# A nanobody against a helical face of deoxyribose-phosphate aldolase

The site on this Chloroflexota deoxyribose-phosphate aldolase is a helical surface of mixed chemistry. Leucines, isoleucines, an alanine and a tyrosine lie among glutamines and an aspartate. A binder has to cover greasy side chains whose backbone leaves them little room to move, without stranding the polar groups beside them.

Target sequence: MPANCGALVQPVARYLDSALHKPEATPEDVRKLCAEALQWNIAGVYTNPVYLPLVADLLKNSTITVGSIAGFPLGGFLTKTKVFEAITYIEMGASEIDMVLSVGQLKAGEYQAVLDDITAVADAVHSKGKIIKVILETSLLTRDEKIIACLLAQAGKADFVKTSTGFSSAGATVEDVDLMRRVVGTTMKVKASAGIHTLEKTLALIHAGADRLGTSKAALISADAEKLKVGIDG

Starting nanobody: QVQLVESGGGLVQPGGSLRLSCAASGFHFSLSSMNWYRQVPGQGLEWVTSINVFLDIKYADSVKGRFTVSRDNPKSTVSLQMNSLKPEDTGVYYCMAINILNPRVEHWGQGTQVTVSS

Folding the sequences together gives this model.
Amino acid sequence: MPANCGALVQPVARYLDSALHKPEATPEDVRKLCAEALQWNIAGVYTNPVYLPLVADLLKNSTITVGSIAGFPLGGFLTKTKVFEAITYIEMGASEIDMVLSVGQLKAGEYQAVLDDITAVADAVHSKGKIIKVILETSLLTRDEKIIACLLAQAGKADFVKTSTGFSSAGATVEDVDLMRRVVGTTMKVKASAGIHTLEKTLALIHAGADRLGTSKAALISADAEKLKVGIDG
Amino acid sequence: QVQLVESGGGLVQPGGSLRLSCAASGFHFSLSSMNWYRQVPGQGLEWVTSINVFLDIKYADSVKGRFTVSRDNPKSTVSLQMNSLKPEDTGVYYCMAINILNPRVEHWGQGTQVTVSS
């Protein structure tokens, strides 16, 4: 089964998406991020989309995923615009797209609209043979809203549900990842993101059911995992 | 098209057990509240139990402790385990779905007969 069952099935670095979405990020910041990703064989790299050609070129001879975003970070954008973003970034080299659901429409109970939005972007991404993740922005949601959002993402045939953009007041929690895993079962994957700065939290989130983790500290976490694996492997 | 098909009914002695199943197709099952109703001879349609999208479960007083509802979202099925059956449980049991996307529309199955008799 491809879904995570709470135990490590690969090196820690292969769970990590290295992310840099700060508005002030420069091409040199991106080069450093990609160099670190190559050093540790990180699972994926996410940057501001203007840098997609640079990232695709730097990673072209590797197995590292190039990711991008749609409707990010606010979510309250037009569906046709999210579709256009997703397809455009795939054509620029992205193989995974993290979209943000329409949080305001979800809170308003406009569930058909949220479903239609997810479905349209998922269909577009899947028409290119690519992967889509739906960001819930869990810090803005009640428990029931988190459940409904997961169910809508599942109905829309998304590949992952993801906790956070990194632009809200709080990021991933073990409680939210556990809830999301329980709701989607083995039919979808779970990505945890934001506030993941240590190996300890990384392992806790994997144990709770995360299949992927978005972090700005991927190199540090990878280095710590290597040290402990060598010292602990006995 | 939306379809709900109940099965598992039959004849059973008082104190016996039956397990009903409802197979659903043609709609987003996980986004639906699932309900069991029964038509008892000489009476109107009686609500038995429900399980909503949050997995909250409610039972009619007459069946609490004896009946257990469950759902399997990957298989699009809802089940009703009926234990300690009584003659007054005799009736036609219907599965009913309400999708949160269109909560005014009720989708009903054809029903399955449960008969509790010596």

Residues are numbered sequentially along each chain, with no antibody numbering scheme. Every structure and outcome here is computed, and none is measured.

At the start, the binder's CDR1 places H28 against target L115 and A155, and L31 against target L151 and L152. In CDR2, F54 covers target D144, I147 and I148. In CDR3, I100 meets target Y111, and L101 meets target Y111 and Q112. Each design is built from and compared with the current lead, initially this nanobody. All mutations are in the binder.

## L31->W/F54->Y

With L31->W/F54->Y, affinity for the target will probably fall sharply. No reliable pose emerges, so the new contacts are unknown. Tryptophan may be too bulky for the spot on target L151 and L152, but this design cannot separate its effect from the tyrosine's.

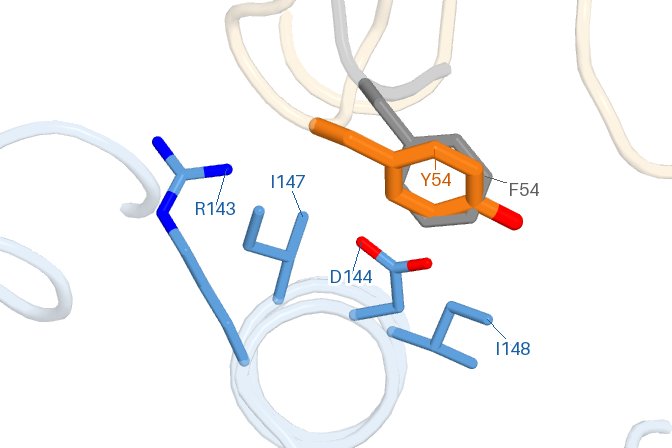
F54->Y near target R143, D144, I147 and I148, with the old side chain gray, the new one orange and target residues blue. Throughout, dashed lines are the polar contacts of just the one model drawn; the text follows the consensus of the predictions, so the two can differ.

## H28->D

Carrying H28->D, the binder is predicted to bind less readily. Histidine rests on target L115 and A155, whereas aspartate only grazes A155. A short, charged side chain is probably a poor cover for this nonpolar patch.

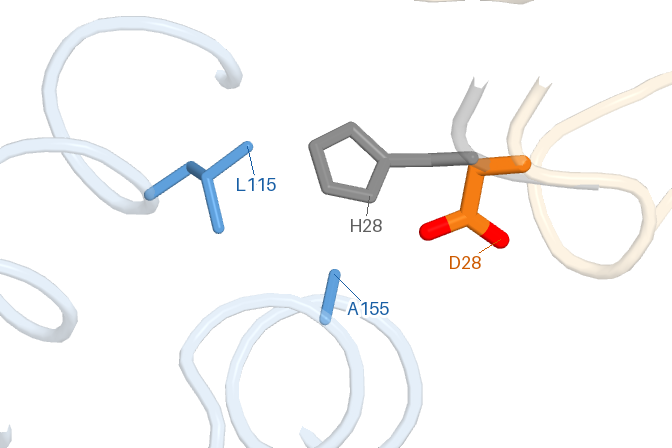
H28->D beside target L115 and A155.

## L31->F/L101->Q

For the modelled complex, L31->F/L101->Q is a strongly affinity-reducing change. The binder no longer settles into a credible pose. One mutation sets a rigid ring where leucine meets target L151 and L152, and the other brings a polar amide to target Y111 and Q112. Either could be responsible.

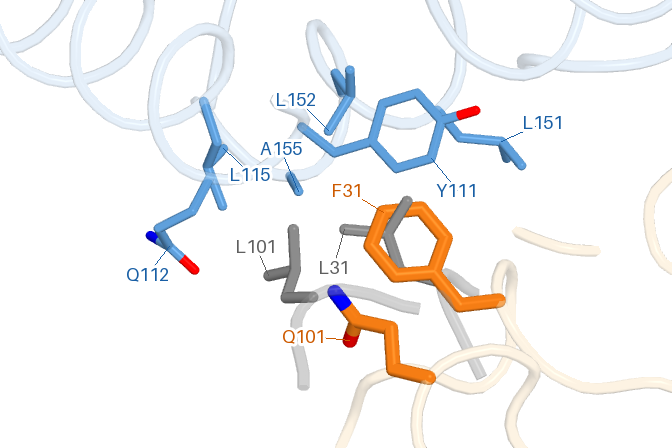
L31->F/L101->Q with target Y111, Q112, L115, L151, L152 and A155.

## L31->I/I100->Y

When introduced, L31->I/I100->Y severely impairs predicted binding. Again the placement is too uncertain to read. Isoleucine keeps leucine's size but branches nearer the backbone, while tyrosine adds bulk opposite target Y111. Both remain largely nonpolar, which suggests a problem of shape.

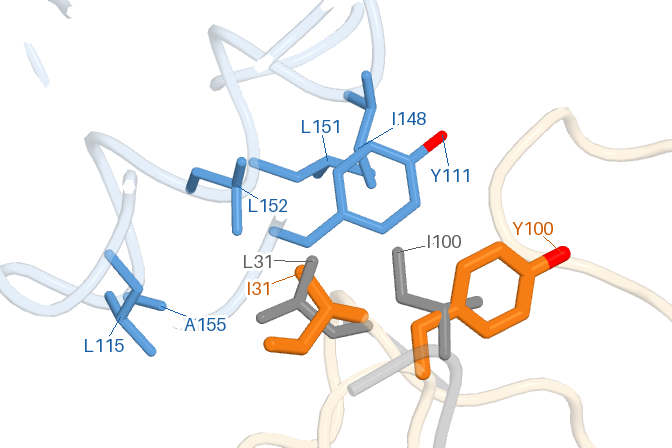
L31->I/I100->Y among target Y111, L115, I148, L151, L152 and A155.

## H28->L/F54->Y

With H28->L/F54->Y included, the binder is expected to track the current lead closely, and the lead is retained. Leucine only brushes target L115 and A155, while tyrosine stays on target D144 and I147 but leaves I148. Tyrosine is thus tolerated in this pairing, which points to L31->W as the likelier cause of the first design's collapse.

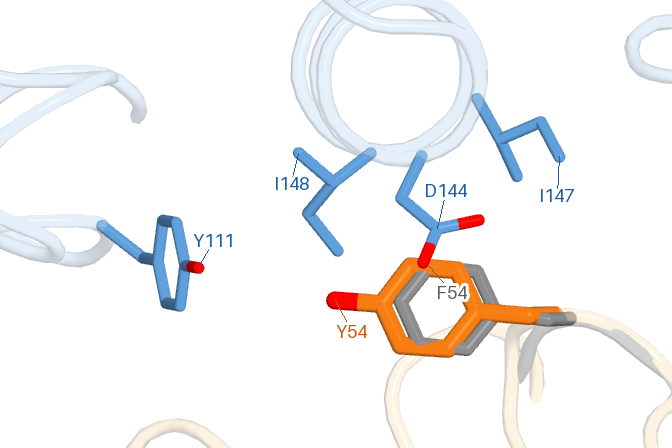
F54->Y with target Y111, D144, I147 and I148.

## H28->T/F54->D

With H28->T/F54->D, affinity will probably drop steeply. There is no dependable pose. Aspartate would take the ring away from target I147 and I148 and put a negative charge near target D144. That is a plausible cause, although the smaller threonine at 28 may contribute.

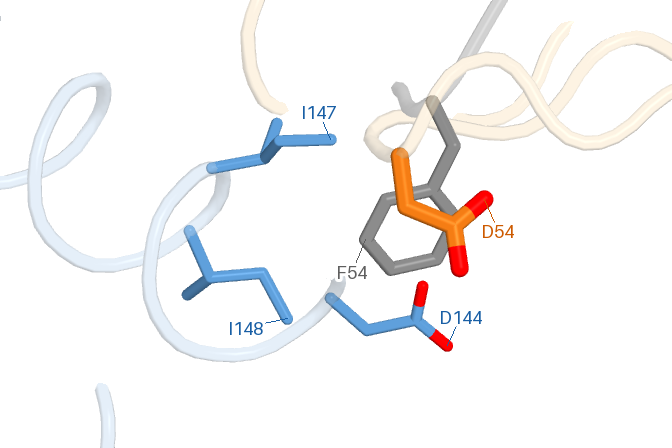
F54->D near target D144, I147 and I148.

## L31->Q

Given L31->Q alone, the modelled binder engages the target far less readily. This single mutation is enough to leave its placement unresolved. Glutamine is close to leucine in size, but its amide needs hydrogen-bond partners that the side chains of target L151 and L152 cannot supply. Position 31 appears to be a hydrophobic anchor.

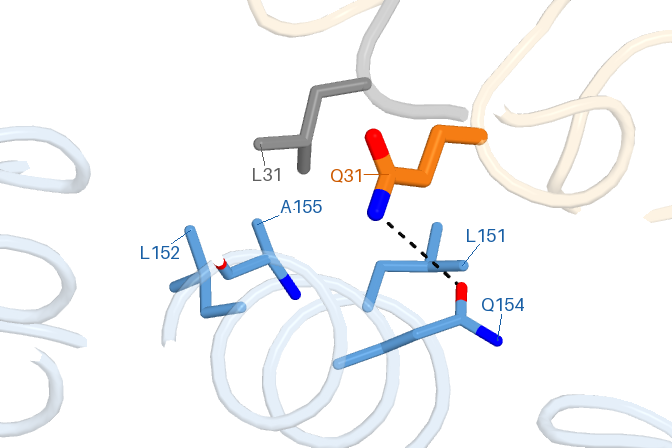
L31->Q beside target L151, L152, Q154 and A155.

## S33->T/N99->P

In the computed complex, S33->T/N99->P is an affinity-enhancing change, and it becomes the current lead. Neither position holds a steady target contact before or after, so direct contacts do not explain the gain. Proline may restrain CDR3 just ahead of I100, which in this lead reaches target I148 as well as Y111. Threonine could also play a part.

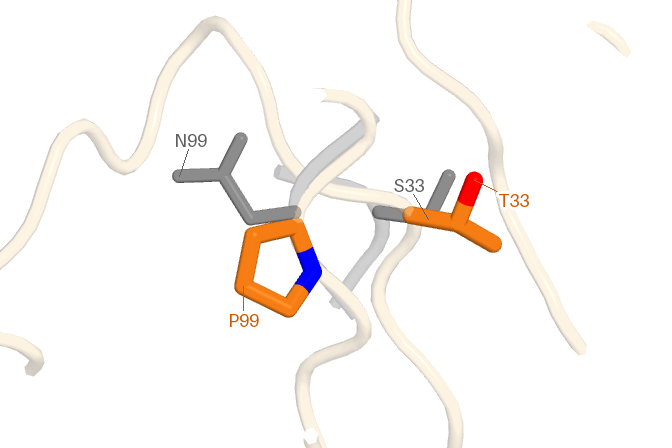
S33->T/N99->P, with no target residue close enough to be drawn.

## L31->I/I100->V

Introducing L31->I/I100->V greatly weakens predicted binding. Isoleucine at 31 keeps target L151 but loses L152, and the shorter valine at 100 keeps target Y111 but loses I148. Both substitutions look conservative, yet each covers less of the site. Reach and branching seem to matter, though the cost cannot be divided between them.

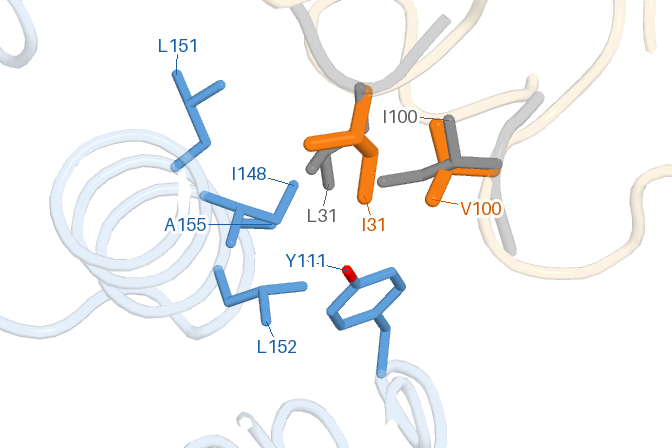
L31->I/I100->V with target Y111, I148, L151, L152 and A155.

## I57->T/L101->I

With I57->T/L101->I in place, the binder is expected to outbind the current lead, and both mutations are carried forward. Position 57 has no steady target contact in either form, and isoleucine at 101 meets target Y111 and Q112 just as leucine does. The contacts leave the gain unexplained. A closer fit at 101 and an indirect effect on CDR2 are both possible.

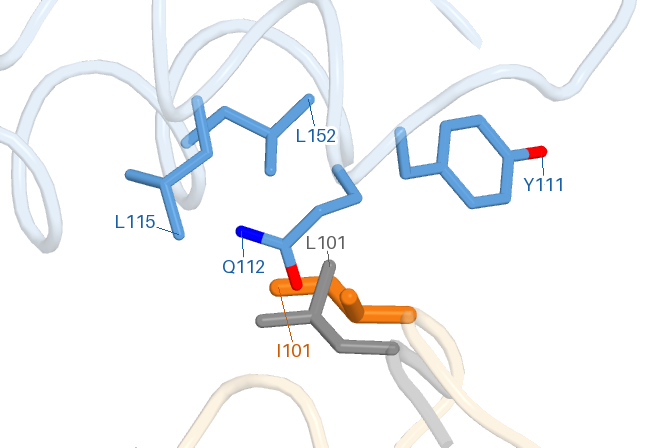
L101->I beside target Y111, Q112, L115 and L152.

## H28->V/F54->N

With H28->V/F54->N, affinity will probably decrease a great deal. No trustworthy pose remains. In the current lead, H28 rests only on target A155, while F54 still spans target D144, I147 and I148. Asparagine is neutral, so if position 54 drives both this result and the aspartate one, lost nonpolar surface explains them better than charge alone.

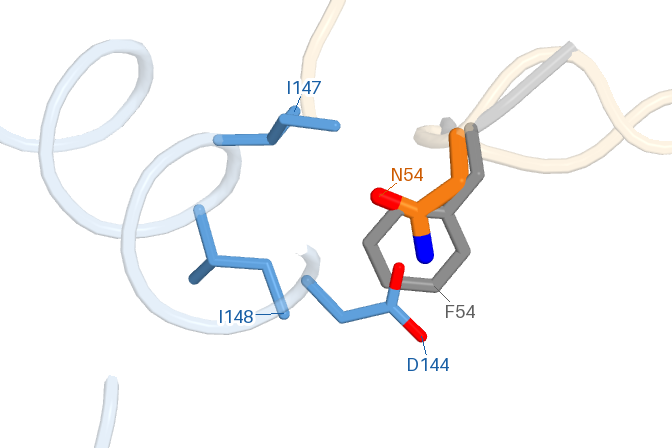
F54->N near target D144, I147 and I148.

## S30->N

Bearing S30->N, the binder is predicted to bind more readily, making this the current lead. Serine makes only glancing contact with target L151 and Q154, whereas asparagine forms a hydrogen bond to Q154. The longer side chain probably helps by reaching a polar partner at the rim while leaving neighbouring L31 in place.

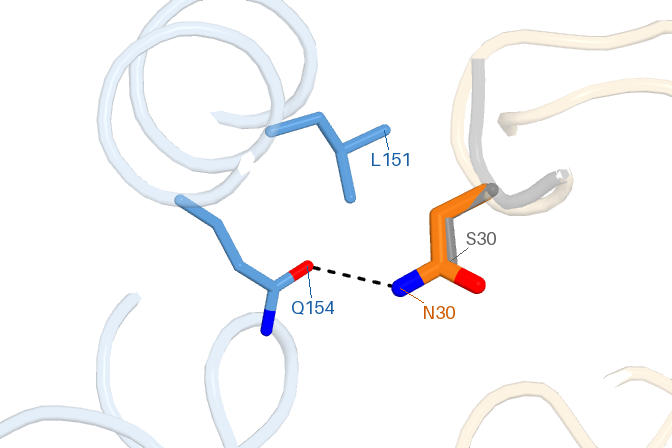
S30->N beside target L151 and Q154.

## H28->W/F54->I

For the predicted complex, H28->W/F54->I is an affinity-reducing change. Tryptophan, despite its size, meets only target A155, as histidine does. Isoleucine holds target D144 and I147 but misses I148, and the binder's I100 also loses that residue. Uncovering I148 from both sides may be the cost, though neither mutation is tested alone.

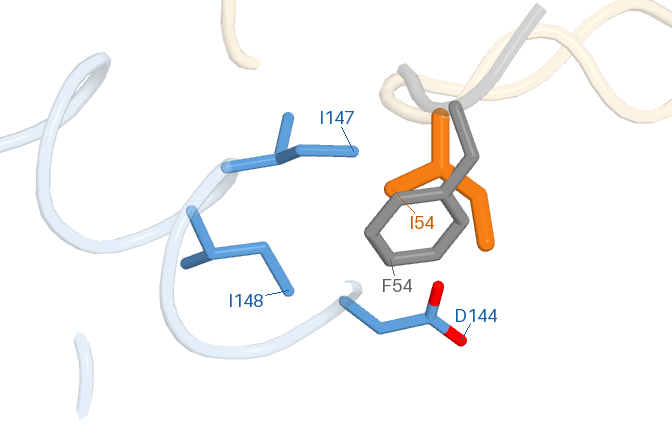
F54->I with target D144, I147 and I148.

## F54->K

Introduced alone, F54->K impairs modelled binding. Lysine forms a salt bridge with target D144 and lies along I147, and the binder's V53 gains contact with target L151. However, neither lysine nor the binder's I100 reaches target I148. An exposed ion pair competes with water, and apparently does not repay the loss of the ring's packing.

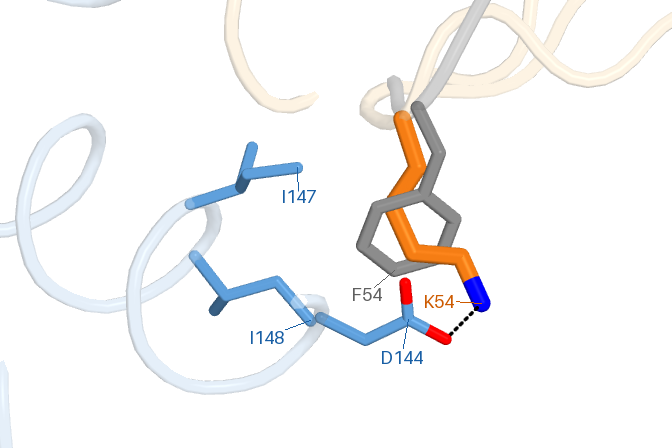
F54->K beside target D144, I147 and I148.

## H28->E/I101->V

With H28->E/I101->V included, the binder is expected to underperform the current lead. Glutamate still rests on target A155, and valine on target Y111 and Q112, so the contacts do not reveal the cause. An acid at 28 may be unfavorable, as with aspartate, or the smaller valine may fit more loosely.

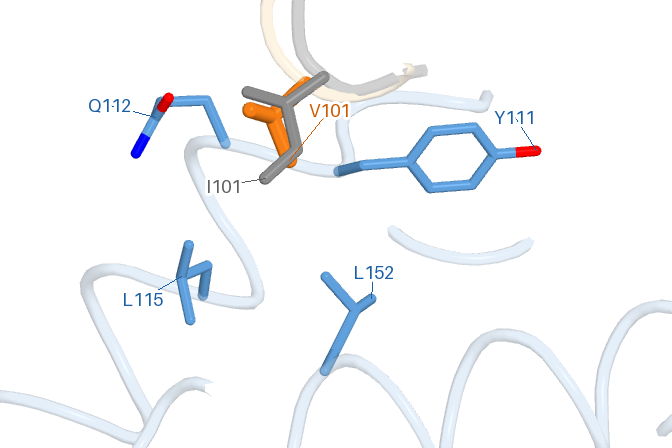
I101->V beside target Y111, Q112, L115 and L152.

## The resulting nanobody

The best design overall carries S30->N/S33->T/I57->T/N99->P/L101->I. Its predicted binding is far better than that of the starting nanobody, and its interface is modelled with confidence.

Final sequence: QVQLVESGGGLVQPGGSLRLSCAASGFHFNLSTMNWYRQVPGQGLEWVTSINVFLDTKYADSVKGRFTVSRDNPKSTVSLQMNSLKPEDTGVYYCMAIPIINPRVEHWGQGTQVTVSS

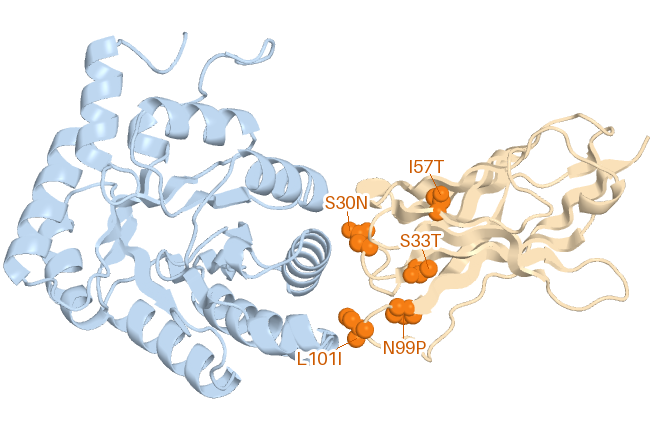
The whole final complex, with the target pale blue, the binder pale orange and side chains that differ from the start as orange spheres.

## What this target wants

The predictions favor a closely fitted hydrophobic core. Binder position 31 wants leucine against target L151 and L152. Every design replacing it fares far worse, although only glutamine is tested alone. Position 54 favors phenylalanine across target D144, I147 and I148, with tyrosine tolerated in one pairing. In CDR3, the favored residues are isoleucine at 100, reaching target Y111 and I148, and isoleucine at 101, against target Y111 and Q112.

At the rim, the models favor asparagine at binder position 30 for its hydrogen bond to target Q154, and histidine at 28 over target A155. Away from the contacts they favor T33 with P99 in the binder, and T57 alongside I101, each supported only as a pair.

The predictions argue against acids at 28, small polar residues at 54, shortening the CDR3 contact residues, and trading the ring at 54 for a salt bridge. Polarity is best placed where it finds a partner without displacing nonpolar packing.